Reading substitutions in a minibinder for an FAD-dependent oxidoreductase

The target, from an unclassified Nostoc, may be one domain of the enzyme: LAIAPSVSRGSHLLVAVGSAPNTESLNLAAAGVATDAHGFIVVNDRLETNILGIWALGDINGGLQYTHVSLDDYRIVKANLIDGGNRSTRNRLIPSCLFIDPELAHVGLTETEAQQQGYAIRVAKLDASAIPRAKTLGKTDGLMKVIVDTETGHILGCSLLCHEAGEVISTVQIVMQAQMPYTVLRDGVLTHPTMTEGLNMLFSKL

The starting binder: MSKEKIKLVIFGGSSSSSEPLPPLTPEDVKDKSILIFGASDLEDQAVELIKELKKKGLLDKYYPYSEKLRKRVEKS

Predicted starting complex, target first:
């Protein structure tokens, strides 16, 4: 992909093309911009390169290659460049979803990662067949799994293999981002019948 | 990041018949603020950003990665 360029005195901004890095066409090394071993532009947690005044957003910077991550990159850069904000990617909590059937979504730590980081954990699992909405739709394959920190009650990670997992994972993400204890999902008044309602049942098993 | 004089050129993309982009030189980056918009799936956001920067007098120039993007930015 190529665009006919126009250069003027003062400044300009270049955006690399495509989902794979195409840093050779931009000649970033000659401009002093650092790239990693795979060609991705190295950025800090404010999406700045090693060169003052140059930012890189999106999958060109080697971050997770999801649209919602690139969208958050965009929001950070826009806030900082235009609105005088001080946003960063530090501690950014990124959910993911693979849209297979049933969907597979995840946020936070795996059980192994939580153990390796030294957390004292409790784990709960719920078969999708237990969820009223899944039964009604005949979409009962899969399970929900959650890992909580026994010291704080905070959710450390959640994996969902079920119908609408991508929708449900966002509810978990918000609770985690807000640093609320898992009991808000255990005791929350969630809409019936929805797949999200399964979170009441899941977190009740802790 | 400063709100002053941000110059933005966006190349991003999908397939295109456009000419190759020129390489950056050390001289190009010396006195310039540059955003590399490396997310081909964010065309709406790229258009929004370019229009907002133009409206605020913060954009000197940009390199659209496609004729479609250029037309969208320049429309109205």
């Amino acid at each position: 992909l190529a665009i006919a360029p126009s250069v003027s005195r003062g400044s300009h901004l270049l955006v690399a093309v495509g989902s794979a890095p195409n840093t050779e066409s931009l000649n970033l090394a000659a401009a002093g911009v650092a790239t990693d071993a795979h060609g991705f532009i190295v950025v800090n947690d404010r999406l700045e390169t090693n060169i003052l005044g140059i930012w890189a957003l999106g999958d060109i910077n080697g971050g997770l290659q999801y649209t919602h991550v690139s969208l958050d990159d965009y929001r950070i850069v826009k806030a900082n460049l235009i609105d005088g904000g001080n946003r960063s990617t530090r501690n950014r909590l990124i959910p993911s979803c693979l849209f297979i059937d049933p969907e597979l979504a995840h946020v936070g730590l795996t059980e192994t990662e939580a153990q390796q980081q030294g957390y004292a954990i409790r784990v709960a699992k719920l078969d999708a067949s237990a969820i009223p909405r899944a039964k009604t739709l005949g979409k009962t394959d899969g399970l929900m799994k959650v890992i909580v920190d026994t010291e704080t009650g905070h959710i450390l990670g959640c994996s969902l293999l079920c119908h609408e997992a991508g929708e449900v994972i966002s509810t978990v993400q918000i609770v985690m981002q807000a640093q609320m204890p898992y009991t808000v999902l255990r005791d929350g008044v969630l809409t019936h019948p929805t797949m999200t309602e399964g979170l009441n049942m899941l977190f009740s098993k802790l | 990041m400063s709100k002053e004089k941000i110059k933005l050129v966006i190349f991003g993309g999908s397939s295109s018949s456009s000419e190759p982009l020129p390489p950056l030189t050390p001289e190009d980056v010396k006195d310039k603020s540059i955003l590399i918009f490396g997310a081909s799936d964010l065309e709406d956001q790229a258009v929004e950003l370019i229009k907002e920067l133009k409206k605020k007098g913060l954009l000197d120039k940009y390199y659209p990665y496609s004729e479609k993007l250029r037309k969208r930015v320049e429309k109205s």

At the site, binder strand 2 pairs with the target strand carrying W55 and L57, while binder strand 1 runs along target residues 11–16. Binder helix 2 lies against target L71, Y74, K78 and I82, and a binder loop reaches target L26 and A31. All structures and outcomes here are computed, so real binding may differ. Every substitution is made in the binder, starting from the best design so far.

Step 1. What follows from I10L, L24A and L42M? Strand residue I10 pairs with target L13 and touches V15. In the loops, L24 makes a backbone hydrogen bond to target L26 and touches A31, while L42 rests on target S70 and L71. Prediction: The set strongly destabilizes the computed complex, and no reliable pose emerges. Alanine may leave too little nonpolar surface at 24, but the three effects cannot be separated.

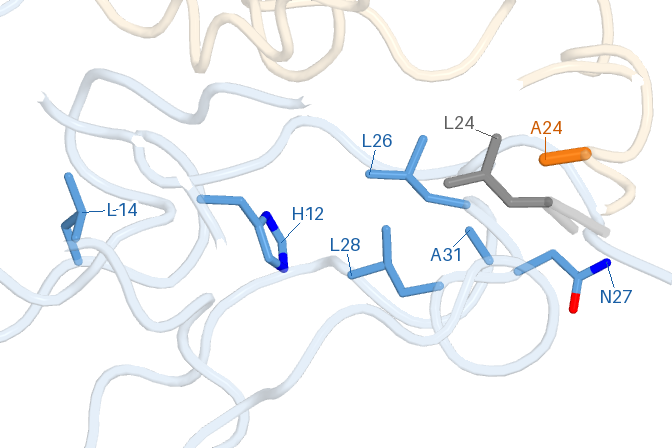
L24A near target L26 and A31, with the old side chain gray, the new one orange and target residues blue. These views use one predicted model apiece and draw its polar contacts as dashes; the text goes by what most predictions agree on, which may be fewer bonds.

Step 2. How do M1V, D60A and P64L fare? Of these loop residues, only D60 grazes the target, at S11. Prediction: Predicted affinity is lower. The pose shifts, V1 brushes target L81, A60 and L64 make no lasting contact, and binder E52 leaves target I82. These small differences do not clearly explain the result.

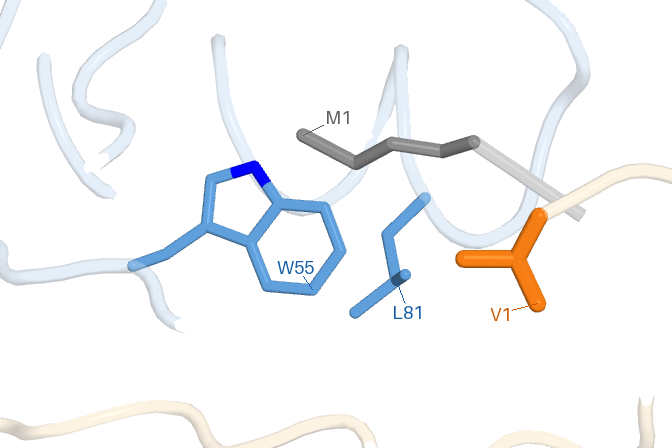
M1V near target W55 and L81, with the old binder laid onto the new pose.

Step 3. What do P20A, V29F and L42F do? Loop residue P20 has no stable contact, V29 in helix 1 touches target I54, and L42 meets target S70 and L71. Prediction: The combination is computed to be highly unfavorable, and the binder cannot be placed with confidence. Either aromatic ring might crowd a space suited to a smaller side chain.

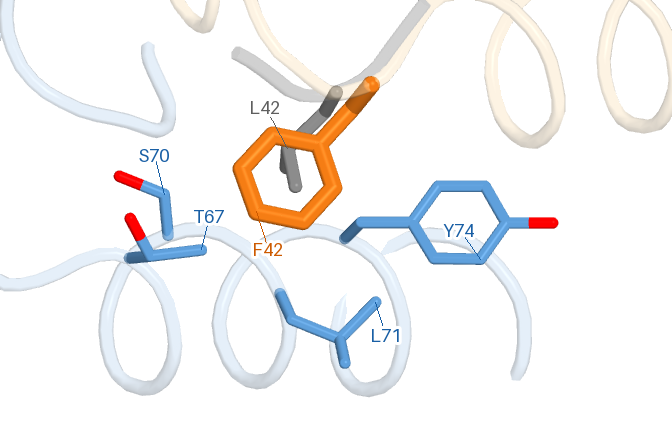
L42F near target S70, L71 and Y74.

Step 4. What comes of S14V, S15G, P22V and L24I, all in loops? The first three positions make no lasting contact, while L24 holds target L26 and A31. Prediction: The set is predicted to stabilize the complex, and all four substitutions carry forward. In a shifted pose, V14 lies against target S19, F40 and D59, G15 and V22 make glancing contacts, and I24 keeps leucine's partners. Binder K56 gains a salt bridge to target D83, though contacts with target I54 (from V29) and I82 (from E52) lapse. Valine's added packing and glycine's flexibility may help the loop settle, but neither is tested alone.

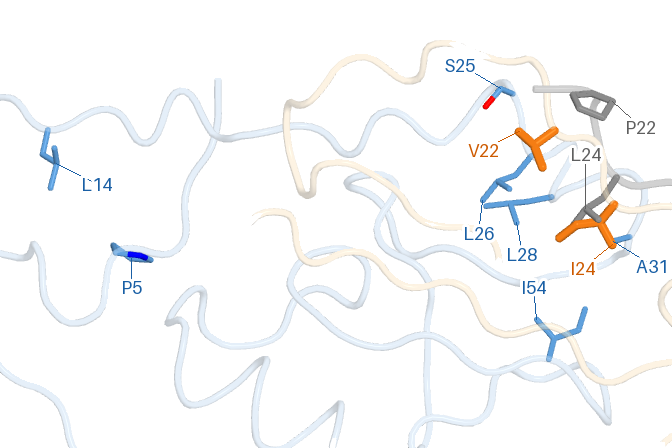
L24I and P22V near target S25, L26 and A31.

Step 5. What is the effect of G15T, L35V and L53I? G15 skims target S19 and A20, L35 in strand 2 sits among target W55, L57, V77 and L81, and L53 in helix 2 touches target I82. Prediction: Predicted affinity is much lower. T15 meets target S19 and I53 keeps I82, but V35 loses its hydrophobic partners and binder K56 loses its salt bridge. The shorter valine may contribute, as may restricting the loop at 15.

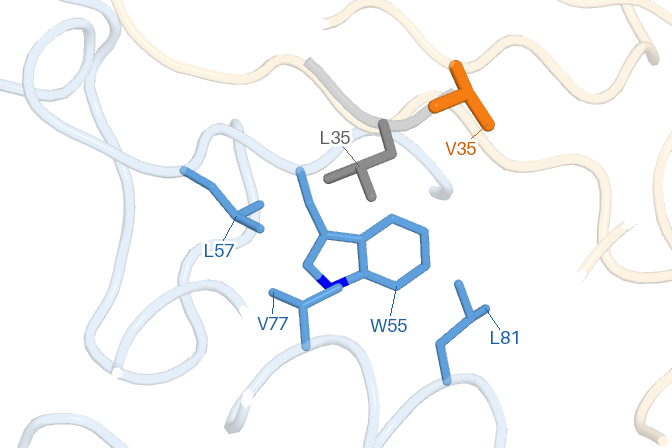
L35V near target W55, L57, V77 and L81.

Step 6. How does the complex respond to F11M, I24F, I36T and L42M? F11 grazes target N22, I24 holds target L26 and A31, and L42 meets target S70 and L71. I36 pairs with target W55 and L57 and packs against L26, I41 and A56. Prediction: These substitutions are predicted to destabilize it greatly. The pose moves, M11 and M42 reach target L57, and F24 still packs but loses its backbone bond. T36 loses its strand pairing, and binder I34 its bond to target G53. A polar hydroxyl probably suits the hydrophobic surroundings of 36 poorly.

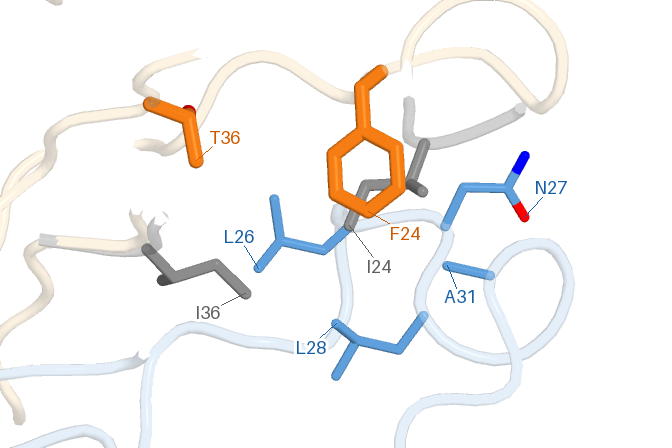
I36T and I24F near target L26, N27 and A31, with the old binder laid onto the new pose.

Step 7. Do F11W, P20Q, I34L and I36V help or hurt? F11 and P20 brush target N22 and S25, respectively. I34 and I36 pair with the target strand, their side chains meeting target I54 and the L26/I41/A56 patch. Prediction: The set is computed to be unfavorable. W11 spreads over target P21, L26, D59 and I60, Q20 meets L26, and L34 keeps its contacts. V36 preserves the pairing but trades target L26 and I41 for I60, while binder I24 leaves target A31. Tryptophan's wider contact apparently fails to offset disturbances nearby.

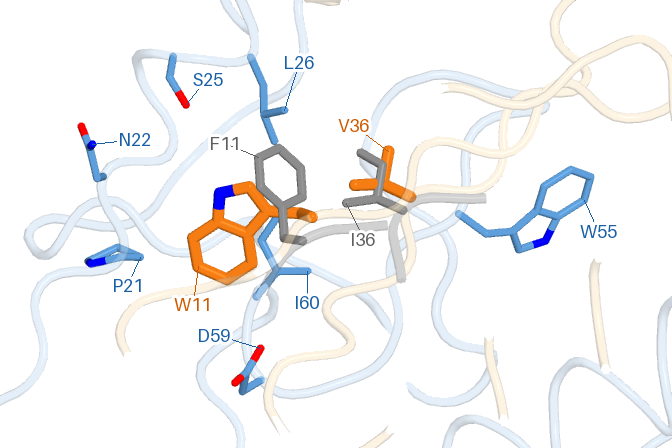
I36V and F11W near target P21, L26, D59 and I60.

Step 8. What happens with E19K, L35V and L49F? Loop residue E19 has no regular partner, L35 occupies the hydrophobic patch around target V77, and L49 in helix 2 touches target Y74. Prediction: Predicted affinity is essentially unchanged, so nothing carries forward. K19 meets target S25, V35 retains only target W55 and V77, and F49 adds target K78 and I82. Binder I24 loses its hold on target L26 and A31. Gains and losses may cancel, and valine at 35 is not always ruinous.

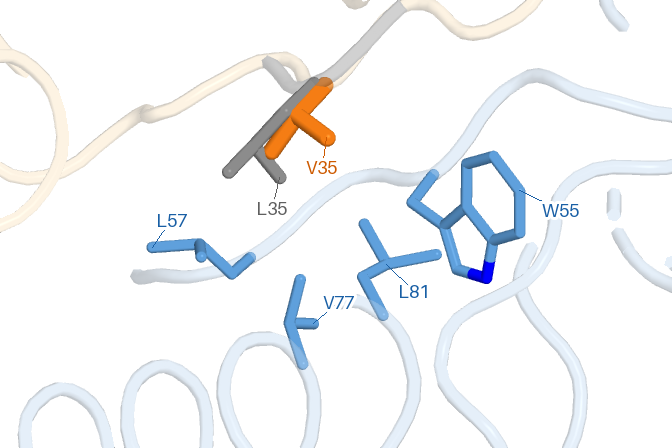
L35V beside target W55, L57, V77 and L81.

Step 9. What results from F11G, L21K and D41E? F11 lightly touches target N22, L21 rests on target S25, and loop residue D41 hydrogen-bonds to target T67. Prediction: The change is computed to be about neutral, and is not kept. G11 grazes target I60, K21 loses contact, and binder G12 gains a backbone bond to target N22. E41 hydrogen-bonds to target S70 but approaches the like charge of D59. The ring at 11 seems dispensable in this setting.

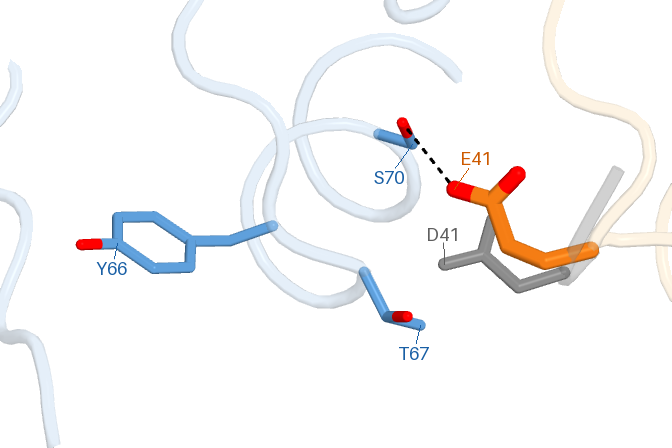
D41E near target Y66, T67 and S70.

Step 10. How do F11V, S17N, E52R and L53Q compare? F11 skims target N22 and S17 has no lasting partner. On helix 2, E52 forms a salt bridge with target K78, near D83, and L53 touches target I82. Prediction: A large drop in affinity is predicted. V11 meets target L26 and N17 remains free. R52 now faces the like charge of target K78, Q53 scarcely reaches I82, and binder L49 and K56 lose their packing and salt bridge, respectively. Repulsion and reduced hydrophobic contact plausibly loosen the helix.

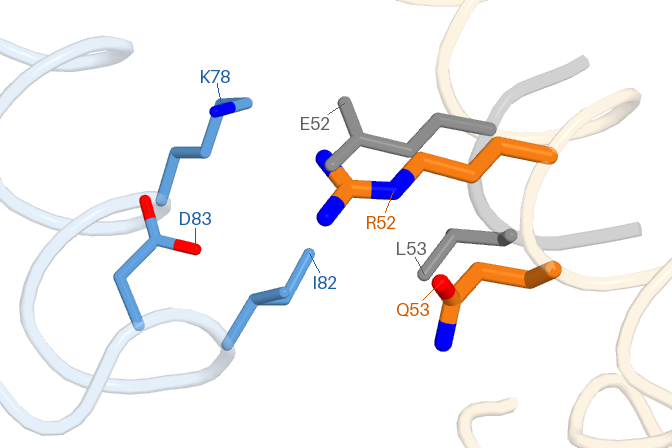
E52R and L53Q near target K78, I82 and D83.

Step 11. What do V14P, L21V, L35I and D41S bring? V14 lies against target S19, F40 and D59, L21 against target S25, and L35 against target W55, L57, V77 and L81. D41 bonds to target T67. Prediction: They are predicted to destabilize the complex. P14 loses contact, V21 only brushes target S25, I35 leaves target W55, and S41 forfeits the hydrogen bond. The binder K56 salt bridge also disappears. Several losses probably add up.

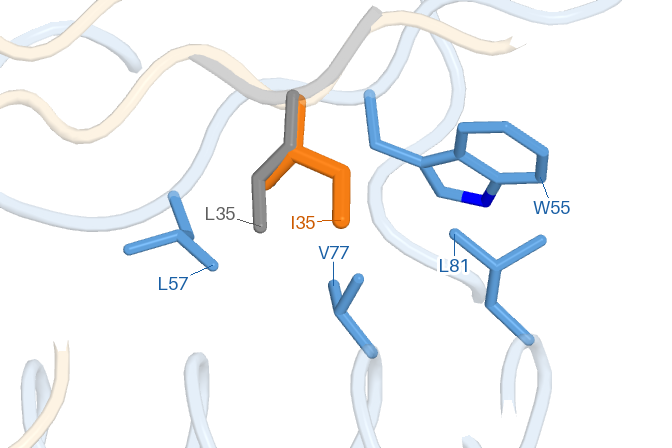
L35I near target W55, L57, V77 and L81.

Step 12. What follows from E19K, P23Q and P26K? E19 and helix 1 residue P26 lack stable contacts, while loop residue P23 touches target N27. Prediction: Predicted affinity is higher, and all three carry forward. K19 hydrogen-bonds to target N22, Q23 adds target L26, and K26 grazes target A30. Binder F11 and G13 also engage target N22, and V14 reaches A20. Removing two prolines may let the loop close around that asparagine. E19K also appears in the neutral step 8, so its value may depend on its companions.

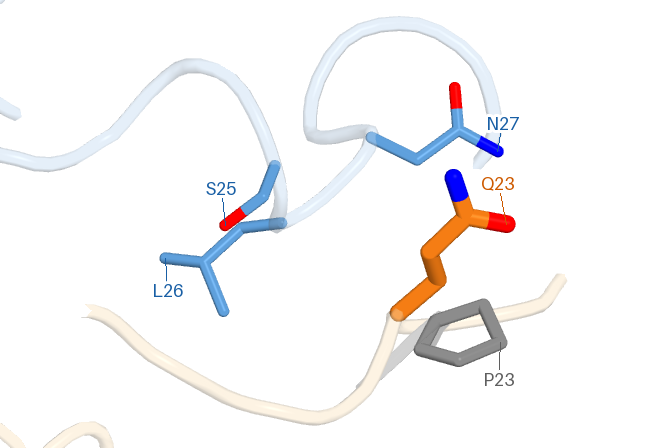
P23Q near target S25, L26 and N27.

Step 13. How do I6L, V14P, L35P and A39F fare? I6 in strand 1 touches target L81. V14 packs around target S19 and bonds to N22 through its backbone, L35 meets target W55, L57 and V77, and A39 skims target L57–D59 and S70. Prediction: The set is computed to be strongly unfavorable, leaving no dependable pose. Proline lacks a backbone NH and could distort both loop and strand, while phenylalanine may not fit at 39.

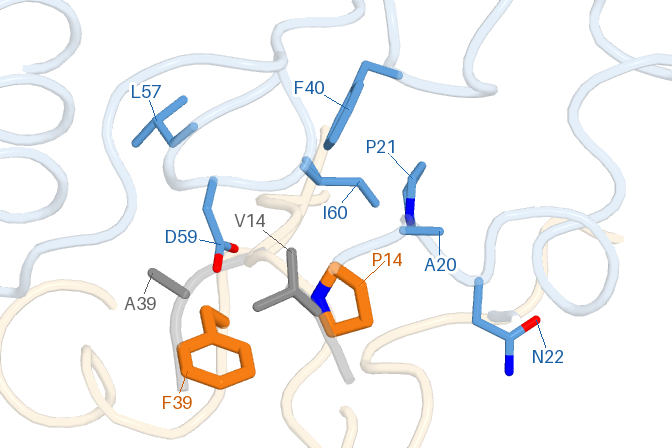
V14P and A39F near target A20, N22, L57 and D59.

Step 14. What is the effect of I6V, F11Y, S18E and I36S? I6 touches target L81, F11 packs against target N22, L26 and I60, and S18 grazes N22. I36 pairs with the target strand and meets target I41, I54 and A56. Prediction: Severe destabilization is predicted, with no trustworthy placement of the binder. As with threonine, a small polar residue at 36 is a likely contributor, though it is not isolated.

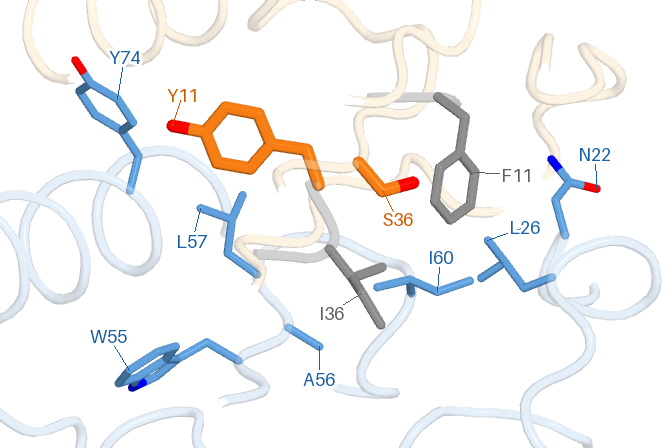
I36S and F11Y near target N22, L26, A56 and I60, with the variant laid onto the earlier design's pose.

Step 15. What comes of L35V, A39S and L49F? L35 meets target W55, L57 and V77, A39 brushes target L57–D59 and S70, and L49 touches target Y74. Prediction: Computed affinity is lower. S39 meets target G58 and F49 again adds K78 and I82, but V35 keeps only V77. Binder I6 leaves target L81, and binder G13 and V14 lose their bonds to target N22. Those losses may outweigh the ring's extra packing.

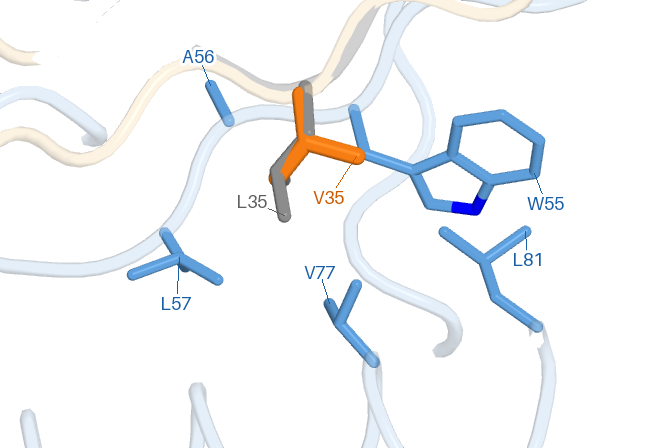
L35V near target W55, A56, L57 and V77.

The best design overall comes from step 12 and carries S14V, S15G, E19K, P22V, P23Q, L24I and P26K. Its interface is modelled with confidence, and its predicted affinity exceeds that of the start: MSKEKIKLVIFGGVGSSSKPLVQITKEDVKDKSILIFGASDLEDQAVELIKELKKKGLLDKYYPYSEKLRKRVEKS

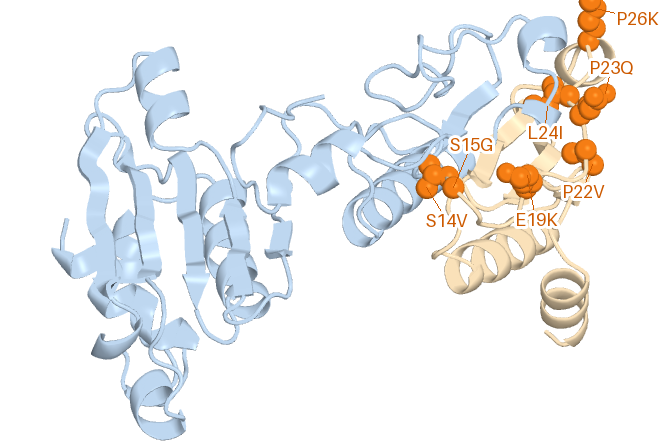
The whole final complex, with the target pale blue, the binder pale orange and side chains that differ from the start as orange spheres.

What does this target want? Substitutions come in groups, so preferences at single positions are inferred. The predictions favor a hydrophobic binder strand, I34–L35–I36–F37, paired with target G53–L57. Leucine at 35 reaches target W55, L57 and V77, and isoleucine at 36 covers I41 and A56. They also favor a flexible loop that hydrogen-bonds around target N22, with V14, G15 and K19, followed by Q23 and aliphatic I24 against target L26.

Along the target helix, the favored binder offers an acidic residue at 41 near target T67 and leucines at 42, 49 and 53 against target L71, Y74 and I82. Binder E52 and K56 complement target K78 and D83. The predictions argue against proline at 14 or 35, small polar residues at 36, alanine or phenylalanine at 24, larger replacements for L42, and a positive charge at 52.